# Mutating a minibinder against a MerR family regulator

The site on this MerR family transcriptional regulator from Chitinophaga poses a mixed chemical problem: a binder must cover a helical strip of leucines, isoleucines and valine while accommodating neighboring glutamates, histidines and an arginine. All structures and binding outcomes here are predicted by computer, and none has been measured.

Target sequence: MENNDKITVEQCSQYYNIATSFLFDLDDHGLIVLTHEENTAYLDYGQLPLLEKYMRLHYDLLINMEGLEAISHLLKRVQLLHATIRHLGGEIPGY

Starting 94-residue minibinder: SEAERIRAAANNRNARGFLLIIVFILKELVDELPDSPEVREIKERLDEAEAALERMEDPDEPRSGYSFSDIGNDLAEALEDIDNLEAEEERRSQ

The two are predicted to dock like this:
Amino acid sequence: MENNDKITVEQCSQYYNIATSFLFDLDDHGLIVLTHEENTAYLDYGQLPLLEKYMRLHYDLLINMEGLEAISHLLKRVQLLHATIRHLGGEIPGY
Amino acid sequence: SEAERIRAAANNRNARGFLLIIVFILKELVDELPDSPEVREIKERLDEAEAALERMEDPDEPRSGYSFSDIGNDLAEALEDIDNLEAEEERRSQ
């Protein structure tokens, strides 16, 4: 069991100096996934880069949760298309 | 739906920044489609929306009648058109 690959919401809040409510709001909108064990919420370390992107969009660029959802859904769609086409060997930058 | 989220989020505090991000993402989506008159038309509409957003630093968009909400609707329509072209391309590939 890999107990060292996640951090509590409280630890995450202290590290980034952000409200825990922001983390719960992201989870409520499906933008990150928190796991719950005995009244404690955790965030997997692998999601920290994603969290940092949402922090920048929300706090620096003033984009609300609905906007973050739209961006996230569309970016996932682009990523899937790029993986399929790039795997087939097409390289047409910016076209 | 993603189109409904684009329309709803056009009321964002930073509507201009949000809509510019959407334009860039939609350009990535349309670039994955085979070149065609329809694809080129969508690209032109995205370029026009981007240009409009770059001019709209004044929240009092007086007398133009073209608002962030209007651009949000235009981008939602562009996404719907991209969806339709993707469906058409899948049908042709079968």
């Amino acid at each position: 069991m890999e107990n060292n690959d996640k951090i509590t919401v409280e630890q995450c809040s202290q590290y980034y100096n952000i409200a825990t409510s922001f983390l719960f709001d992201l989870d409520d909108h499906g933008l990150i996934v928190l796991t719950h064990e005995e009244n404690t919420a955790y965030l997997d370390y692998g999601q920290l880069p994603l969290l940092e992107k949402y922090m920048r969009l929300h706090y620096d660029l003033l984009i609300n949760m609905e906007g973050l959802e739209a961006i996230s859904h569309l970016l996932k769609r682009v990523q899937l298309l790029h993986a399929t086409i790039r795997h087939l060997g097409g390289e047409i930058p910016g076209y | 739906s993603e189109a409904e989220r684009i329309r709803a989020a056009a009321n964002n505090r930073n509507a201009r920044g949000f809509l510019l991000i959407i334009v860039f993402i939609l350009k990535e989506l349309v670039d994955e489609l085979p070149d065609s008159p329809e694809v080129r038309e969508i690209k032109e509409r995205l370029d026009e929306a981007e240009a409009a957003l770059e001019r709209m630093e004044d929240p009092d968009e007086p007398r133009s009648g073209y608002s962030f909400s209007d651009i949000g609707n235009d981008l939602a329509e562009a996404l719907e058109d991209i969806d339709n072209l993707e469906a058409e391309e899948e049908r042709r590939s079968q």

Each variant is built on and compared with the template, the best design so far. Mutations are always in the binder, and the residues they contact are the target's.

## Asparagine in place of Phe18, tyrosine in place of Ile21 and Leu29, aspartate in place of Glu28

In the binder's second helix, Phe18 covers target Ile63, Gly67, Ala70 and Ile71, Ile21 touches Ile71, and Glu28 and Leu29 meet Val78. The variant underperforms in silico. Asn18 hydrogen-bonds to target Asn64 and both tyrosines gain contacts, but these may not repay the lost aromatic cover.

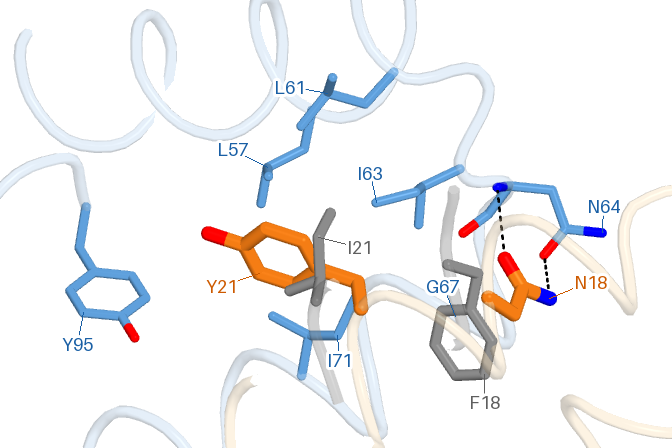
Tyr21 and Asn18 near target Leu61, Asn64 and Ile71, with old side chains gray, new ones orange and target residues blue. In every panel, a dashed line is a polar contact in that particular model; the text follows the consensus of the predictions, so the two can differ.

## Alanine in place of Leu29, lysine in place of Glu86

Leu29 rests against target Arg77 and Val78, while Glu86, in the fourth helix, forms a salt bridge with Arg77. In silico, the template outperforms this pair. Ala29 reaches only Val78 and Lys86 finds no stable partner, so weaker engagement of Arg77 is a plausible cause.

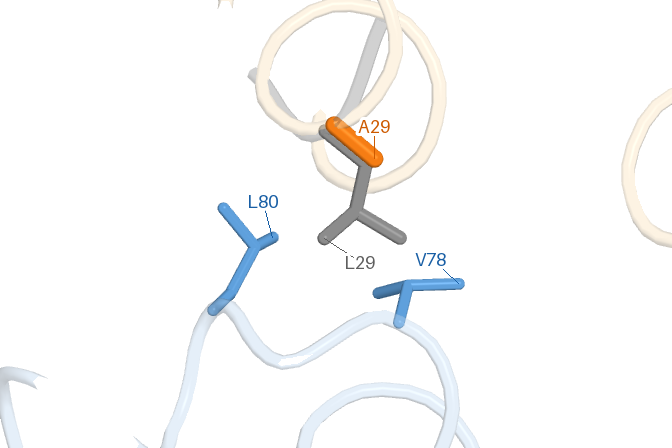
Alanine in place of Leu29 near target Val78, with the old binder overlaid on the new pose.

## Lysine in place of Asn12, glycine in place of Glu32

Asn12, in a loop, hydrogen-bonds to target Asn64, and Glu32 to His82. This variant underperforms severely, yielding no reliable complex. Both bonds may be lost, and glycine could loosen the helix.

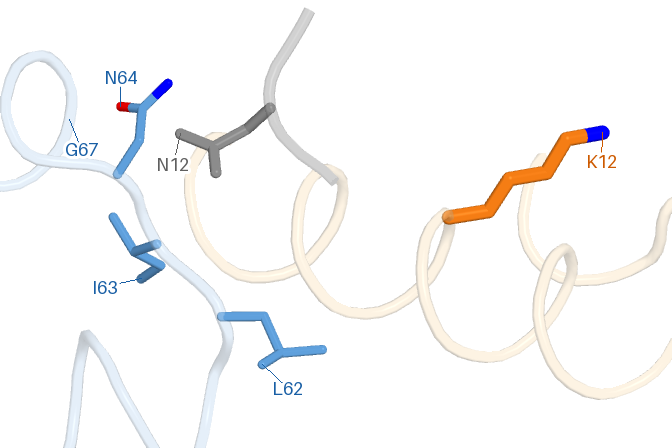
Lysine in place of Asn12 near target Asn64, overlaid on the template's pose.

## Tyrosine in place of Asn12, tryptophan in place of Ile25

Asn12 contacts target Ile63 and Asn64, and Ile25 sits among Ile71, Leu74 and Leu75. The modelled drop is large, with no dependable placement. Either ring may be too bulky.

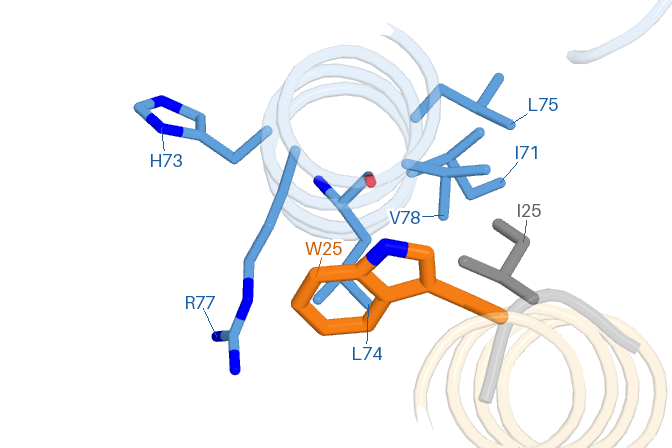
Tryptophan in place of Ile25 near target Ile71, Leu74 and Leu75, overlaid on the template's pose.

## Leucine in place of Phe18, valine in place of Ile21, alanine in place of Glu28, lysine in place of Ile82

Phe18 and Ile21 share target Ile71, Glu28 touches Val78, and Ile82 grazes Arg77. The variant falls far short in silico and docks unconvincingly. Smaller side chains may leave the hydrophobic strip underfilled.

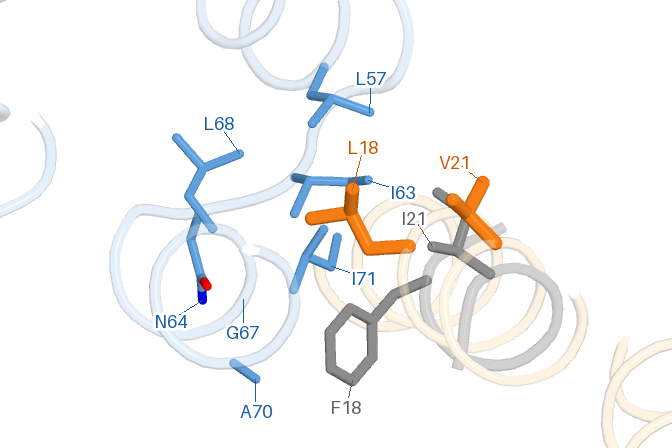
Leu18 and Val21 near target Ile63 and Ile71, overlaid on the template's pose.

## Leucine in place of Arg5, asparagine in place of Asp83

Arg5, in the first helix, and Asp83 form salt bridges with target Glu69 and Arg77, respectively. Predicted performance is about level, and the template stays. Leu5 still lies against Glu69 and Ala70, and Asn83 hydrogen-bonds to Arg77, suggesting that neither charge is essential.

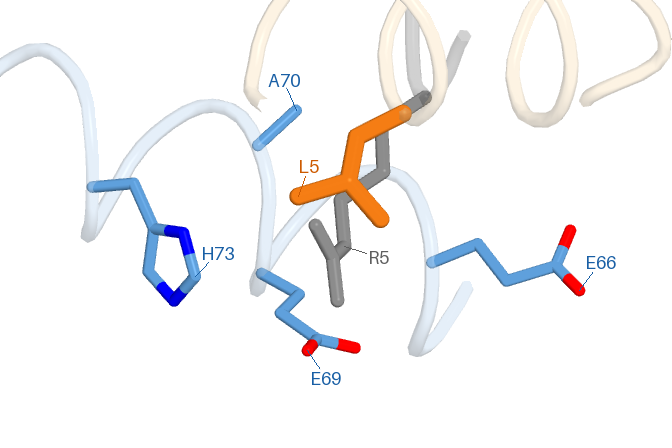
Leucine in place of Arg5 beside target Glu69 and Ala70.

## Methionine in place of Ile25, glycine in place of Asp35

Ile25 contacts target Ile71, Leu74 and Leu75, whereas loop residue Asp35 has no lasting partner. The pair underperforms in silico. Met25 keeps those contacts and adds Val78, so contacts do not explain the decline; added flexibility might.

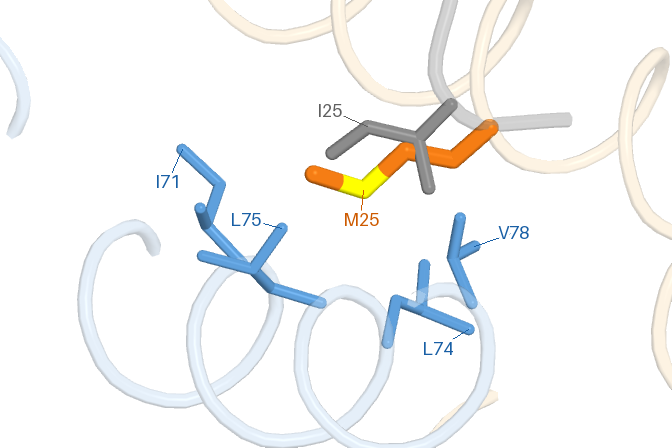
Methionine in place of Ile25 among target Ile71, Leu74, Leu75 and Val78.

## Methionine in place of Arg5, valine in place of Glu28

Arg5 pairs with target Glu69, and Glu28 leans on Val78. The variant roughly matches the template in silico without displacing it. Met5 touches Glu69, Ala70 and His73, and Val28 retains Val78, so nonpolar contact apparently suffices.

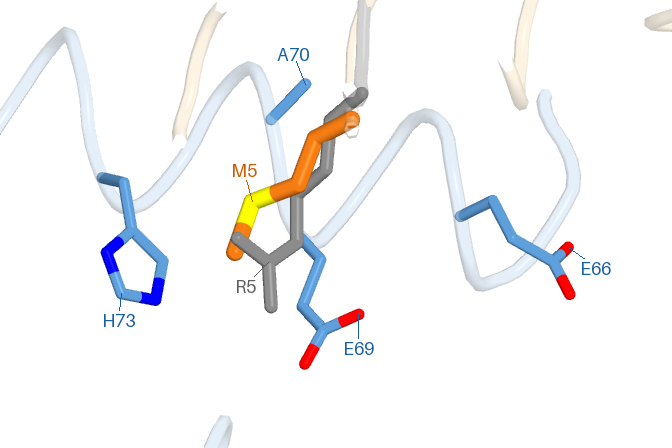
Methionine in place of Arg5 beside target Glu69, Ala70 and His73.

## Leucine in place of Arg5 and Ile25

Arg5 lies over target Glu69 and Ala70, and Ile25 over Ile71, Leu74 and Leu75. This variant outperforms in silico and becomes the template. Both leucines keep these neighbors, Leu5 adds Glu66, and binder Ile22 and Leu26 now reach target Leu74. Closer hydrophobic fit is a likely reason, though neither mutation is tested alone.

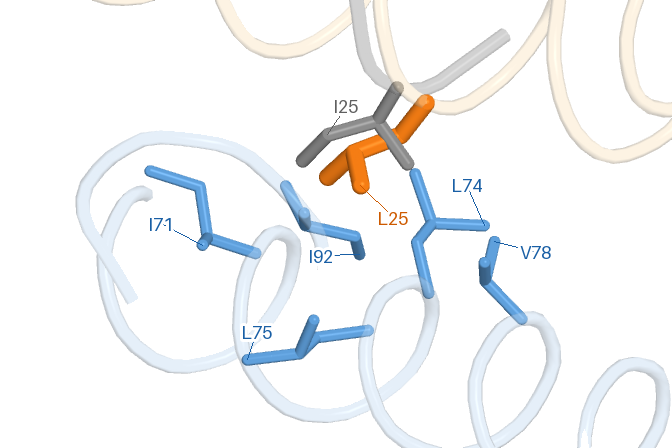
Leucine in place of Ile25 among target Ile71, Leu74 and Leu75.

## Phenylalanine in place of Ile21, tryptophan in place of Glu86

Ile21 touches target Ile71, and Glu86 pairs with Arg77. The variant underperforms by a wide computed margin. Phe21 gains no partner, and Trp86 trades the salt bridge for contact with target Leu81, possibly a poor exchange.

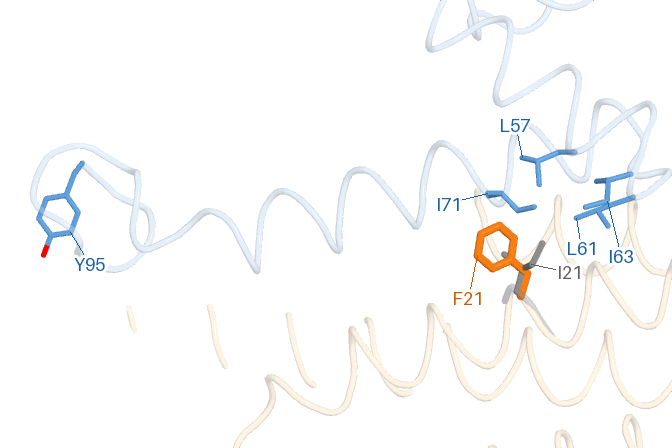
Phenylalanine in place of Ile21 near target Ile71.

## Isoleucine in place of Glu2 and Phe18, glycine in place of Leu29, leucine in place of Ile82

Glu2, Leu29 and, marginally, Ile82 contact target Arg77, while Phe18 spans Ile63 to Ile71. Modelled performance collapses, and the binder's position is uncertain. Losing an ion pair and hydrophobic bulk together may be responsible.

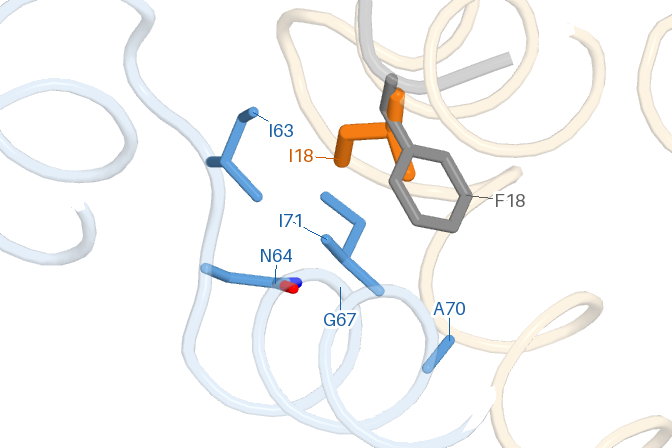
Isoleucine in place of Phe18 near target Ile63, Ala70 and Ile71.

## Tyrosine in place of Leu5, leucine in place of Ala9, histidine in place of Leu29, aspartate in place of Glu32

Leu5 and Ala9 touch target Glu66, Leu29 meets Arg77 and Val78, and Glu32 reaches Leu81. The template far outperforms this variant in silico, and no credible complex emerges. Crowding near Glu66 is one possible cause.

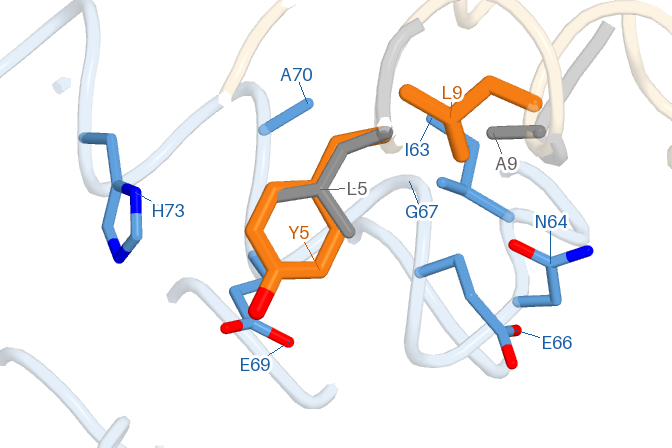
Tyr5 and Leu9 near target Glu66 and Ala70, overlaid on the template's pose.

## Serine in place of Ala9, phenylalanine in place of Asn12

Ala9 abuts target Glu66, and Asn12 abuts Asn64. The pair underperforms heavily, with no trustworthy pose. Position 12 may lack room for large side chains, although it never changes alone.

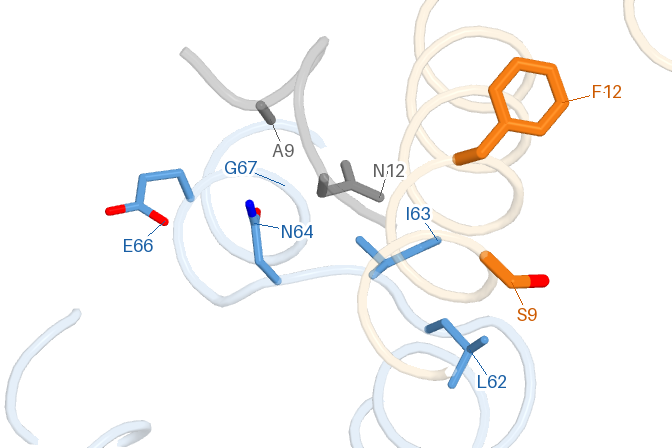
Phe12 and Ser9 near target Asn64 and Glu66, overlaid on the template's pose.

## Lysine in place of Asn14, serine in place of Asp81, asparagine in place of Asp83, alanine in place of Ser93

Loop residue Asn14 hydrogen-bonds to the backbone of target Leu61 and Leu62, and Asp83 pairs with Arg77; binder Asp81 and Ser93 make no persistent contact. In silico the variant outperforms, and all four mutations carry forward. Lys14 rests on Leu62, Asn83 hydrogen-bonds to Arg77, and binder Asn12 bonds to Leu62's backbone. Reduced negative charge may suit this acidic target, but individual contributions are unresolved.

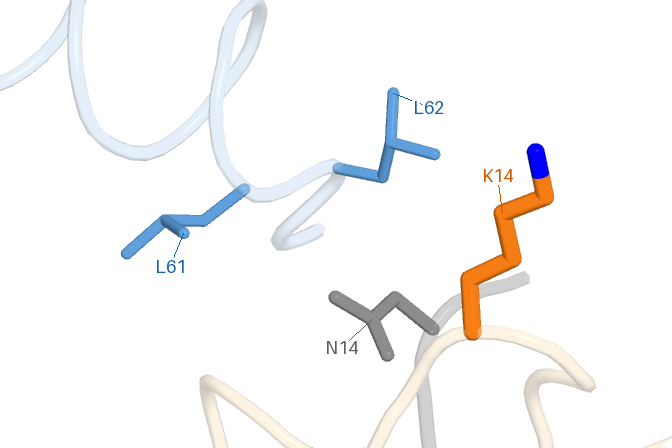
Lysine in place of Asn14 beside target Leu61 and Leu62.

## Valine in place of Leu5 and Lys14

Leu5 covers target Glu66, Glu69 and Ala70, and Lys14 touches Leu62. A steep predicted decline follows. Neither valine holds a contact, probably because both are too short.

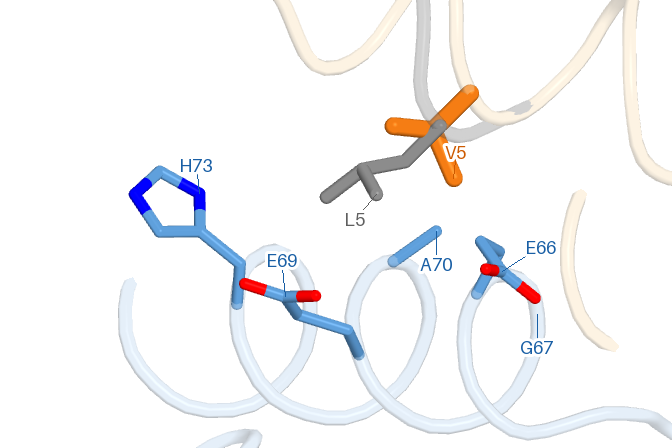
Valine in place of Leu5 near target Glu66, Glu69 and Ala70.

## Tyrosine in place of Leu5, phenylalanine in place of Ile21

Leu5 spans target Glu66, Glu69 and Ala70, while Ile21 touches Ile71 and Pro93. The variant underperforms greatly in silico. Tyr5 keeps its neighbors and hydrogen-bonds to Glu69, and Phe21 retains only Ile71. Contacts explain little, though the rings may fit poorly.

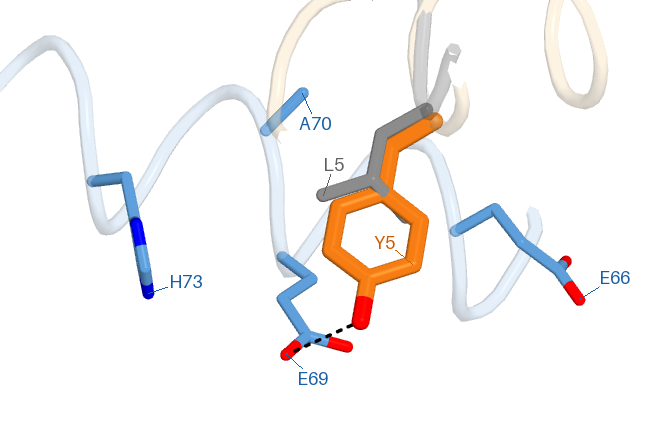
Tyrosine in place of Leu5 beside target Glu66, Glu69 and Ala70.

## Aspartate in place of Glu2, asparagine in place of Gly17

Glu2 touches target His73 and pairs with Arg77, whereas Gly17 has no regular contact. This pair outperforms in silico and forms the new template. Asp2 gives up the salt bridge but hydrogen-bonds to His73, and Asn17 reaches target Leu61. Either new interaction could underlie the gain.

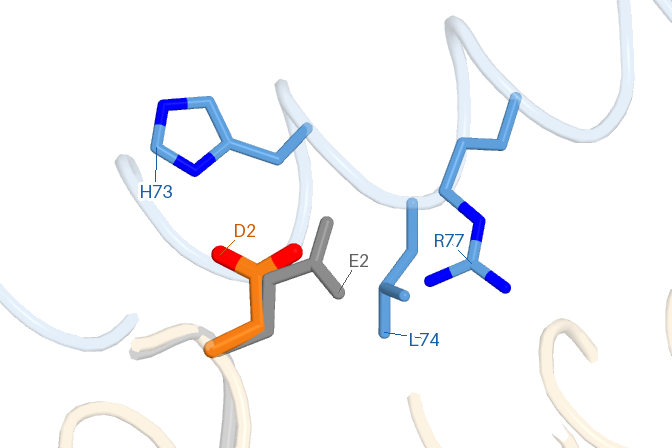
Aspartate in place of Glu2 near target His73 and Arg77.

## Leucine in place of Ile21, histidine in place of Leu25, alanine in place of Glu32 and Glu86

Ile21 and Leu25 share target Ile71, Glu32 touches Leu81 and Ile85, and Glu86 pairs with Arg77. The variant trails far behind in silico, without a convincing pose. Burying polar histidine and truncating both glutamates could each contribute.

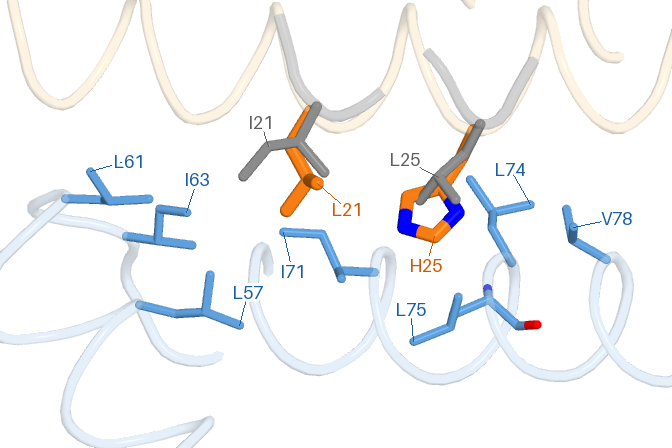
His25 and Leu21 near target Ile71, Leu74 and Leu75, overlaid on the template's pose.

## The resulting design and the target's preferences

The best design carries Asp2, Leu5, Lys14, Asn17, Leu25, Ser81, Asn83 and Ala93. It far outperforms the start in silico, with a confidently predicted interface.

Final sequence: SDAELIRAAANNRKARNFLLIIVFLLKELVDELPDSPEVREIKERLDEAEAALERMEDPDEPRSGYSFSDIGNDLAEALESINNLEAEEERRAQ

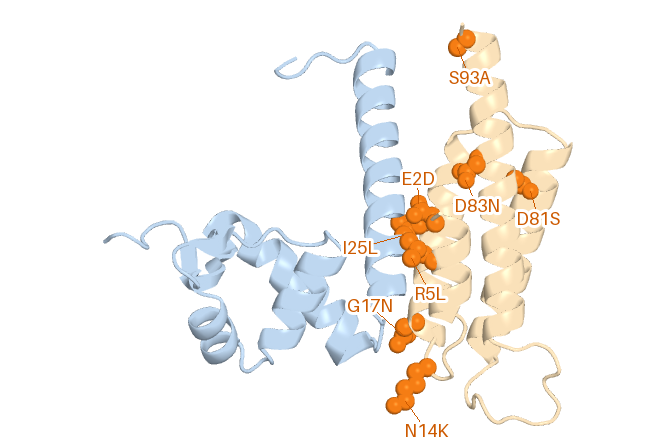
The final complex, with the target pale blue, the binder pale orange and side chains differing from the start as orange spheres.

The predictions favor a hydrophobic core of binder Phe18, Ile21, Leu25 and Leu29 along the target's strip from Ile63 to Val78, with Leu79 against target Leu74. At the margins, they favor binder Leu5 over target Glu69 and Ala70, Lys14 and Asn17 against Leu62 and Leu61, and Glu32 reaching Leu81 and Ile85. Polar partners suit the target's basic residues: Asp2 for His73, and Asn83 and Glu86 for Arg77.

Because mutations come in groups, the cautions are tentative. The predictions disfavor replacing binder Phe18, Ile21, Leu29, Glu32 or Glu86, enlarging Asn12, putting rings at 5 or 25, and shortening 5 and 14 to valine. Extra contacts alone do not ensure better predicted binding.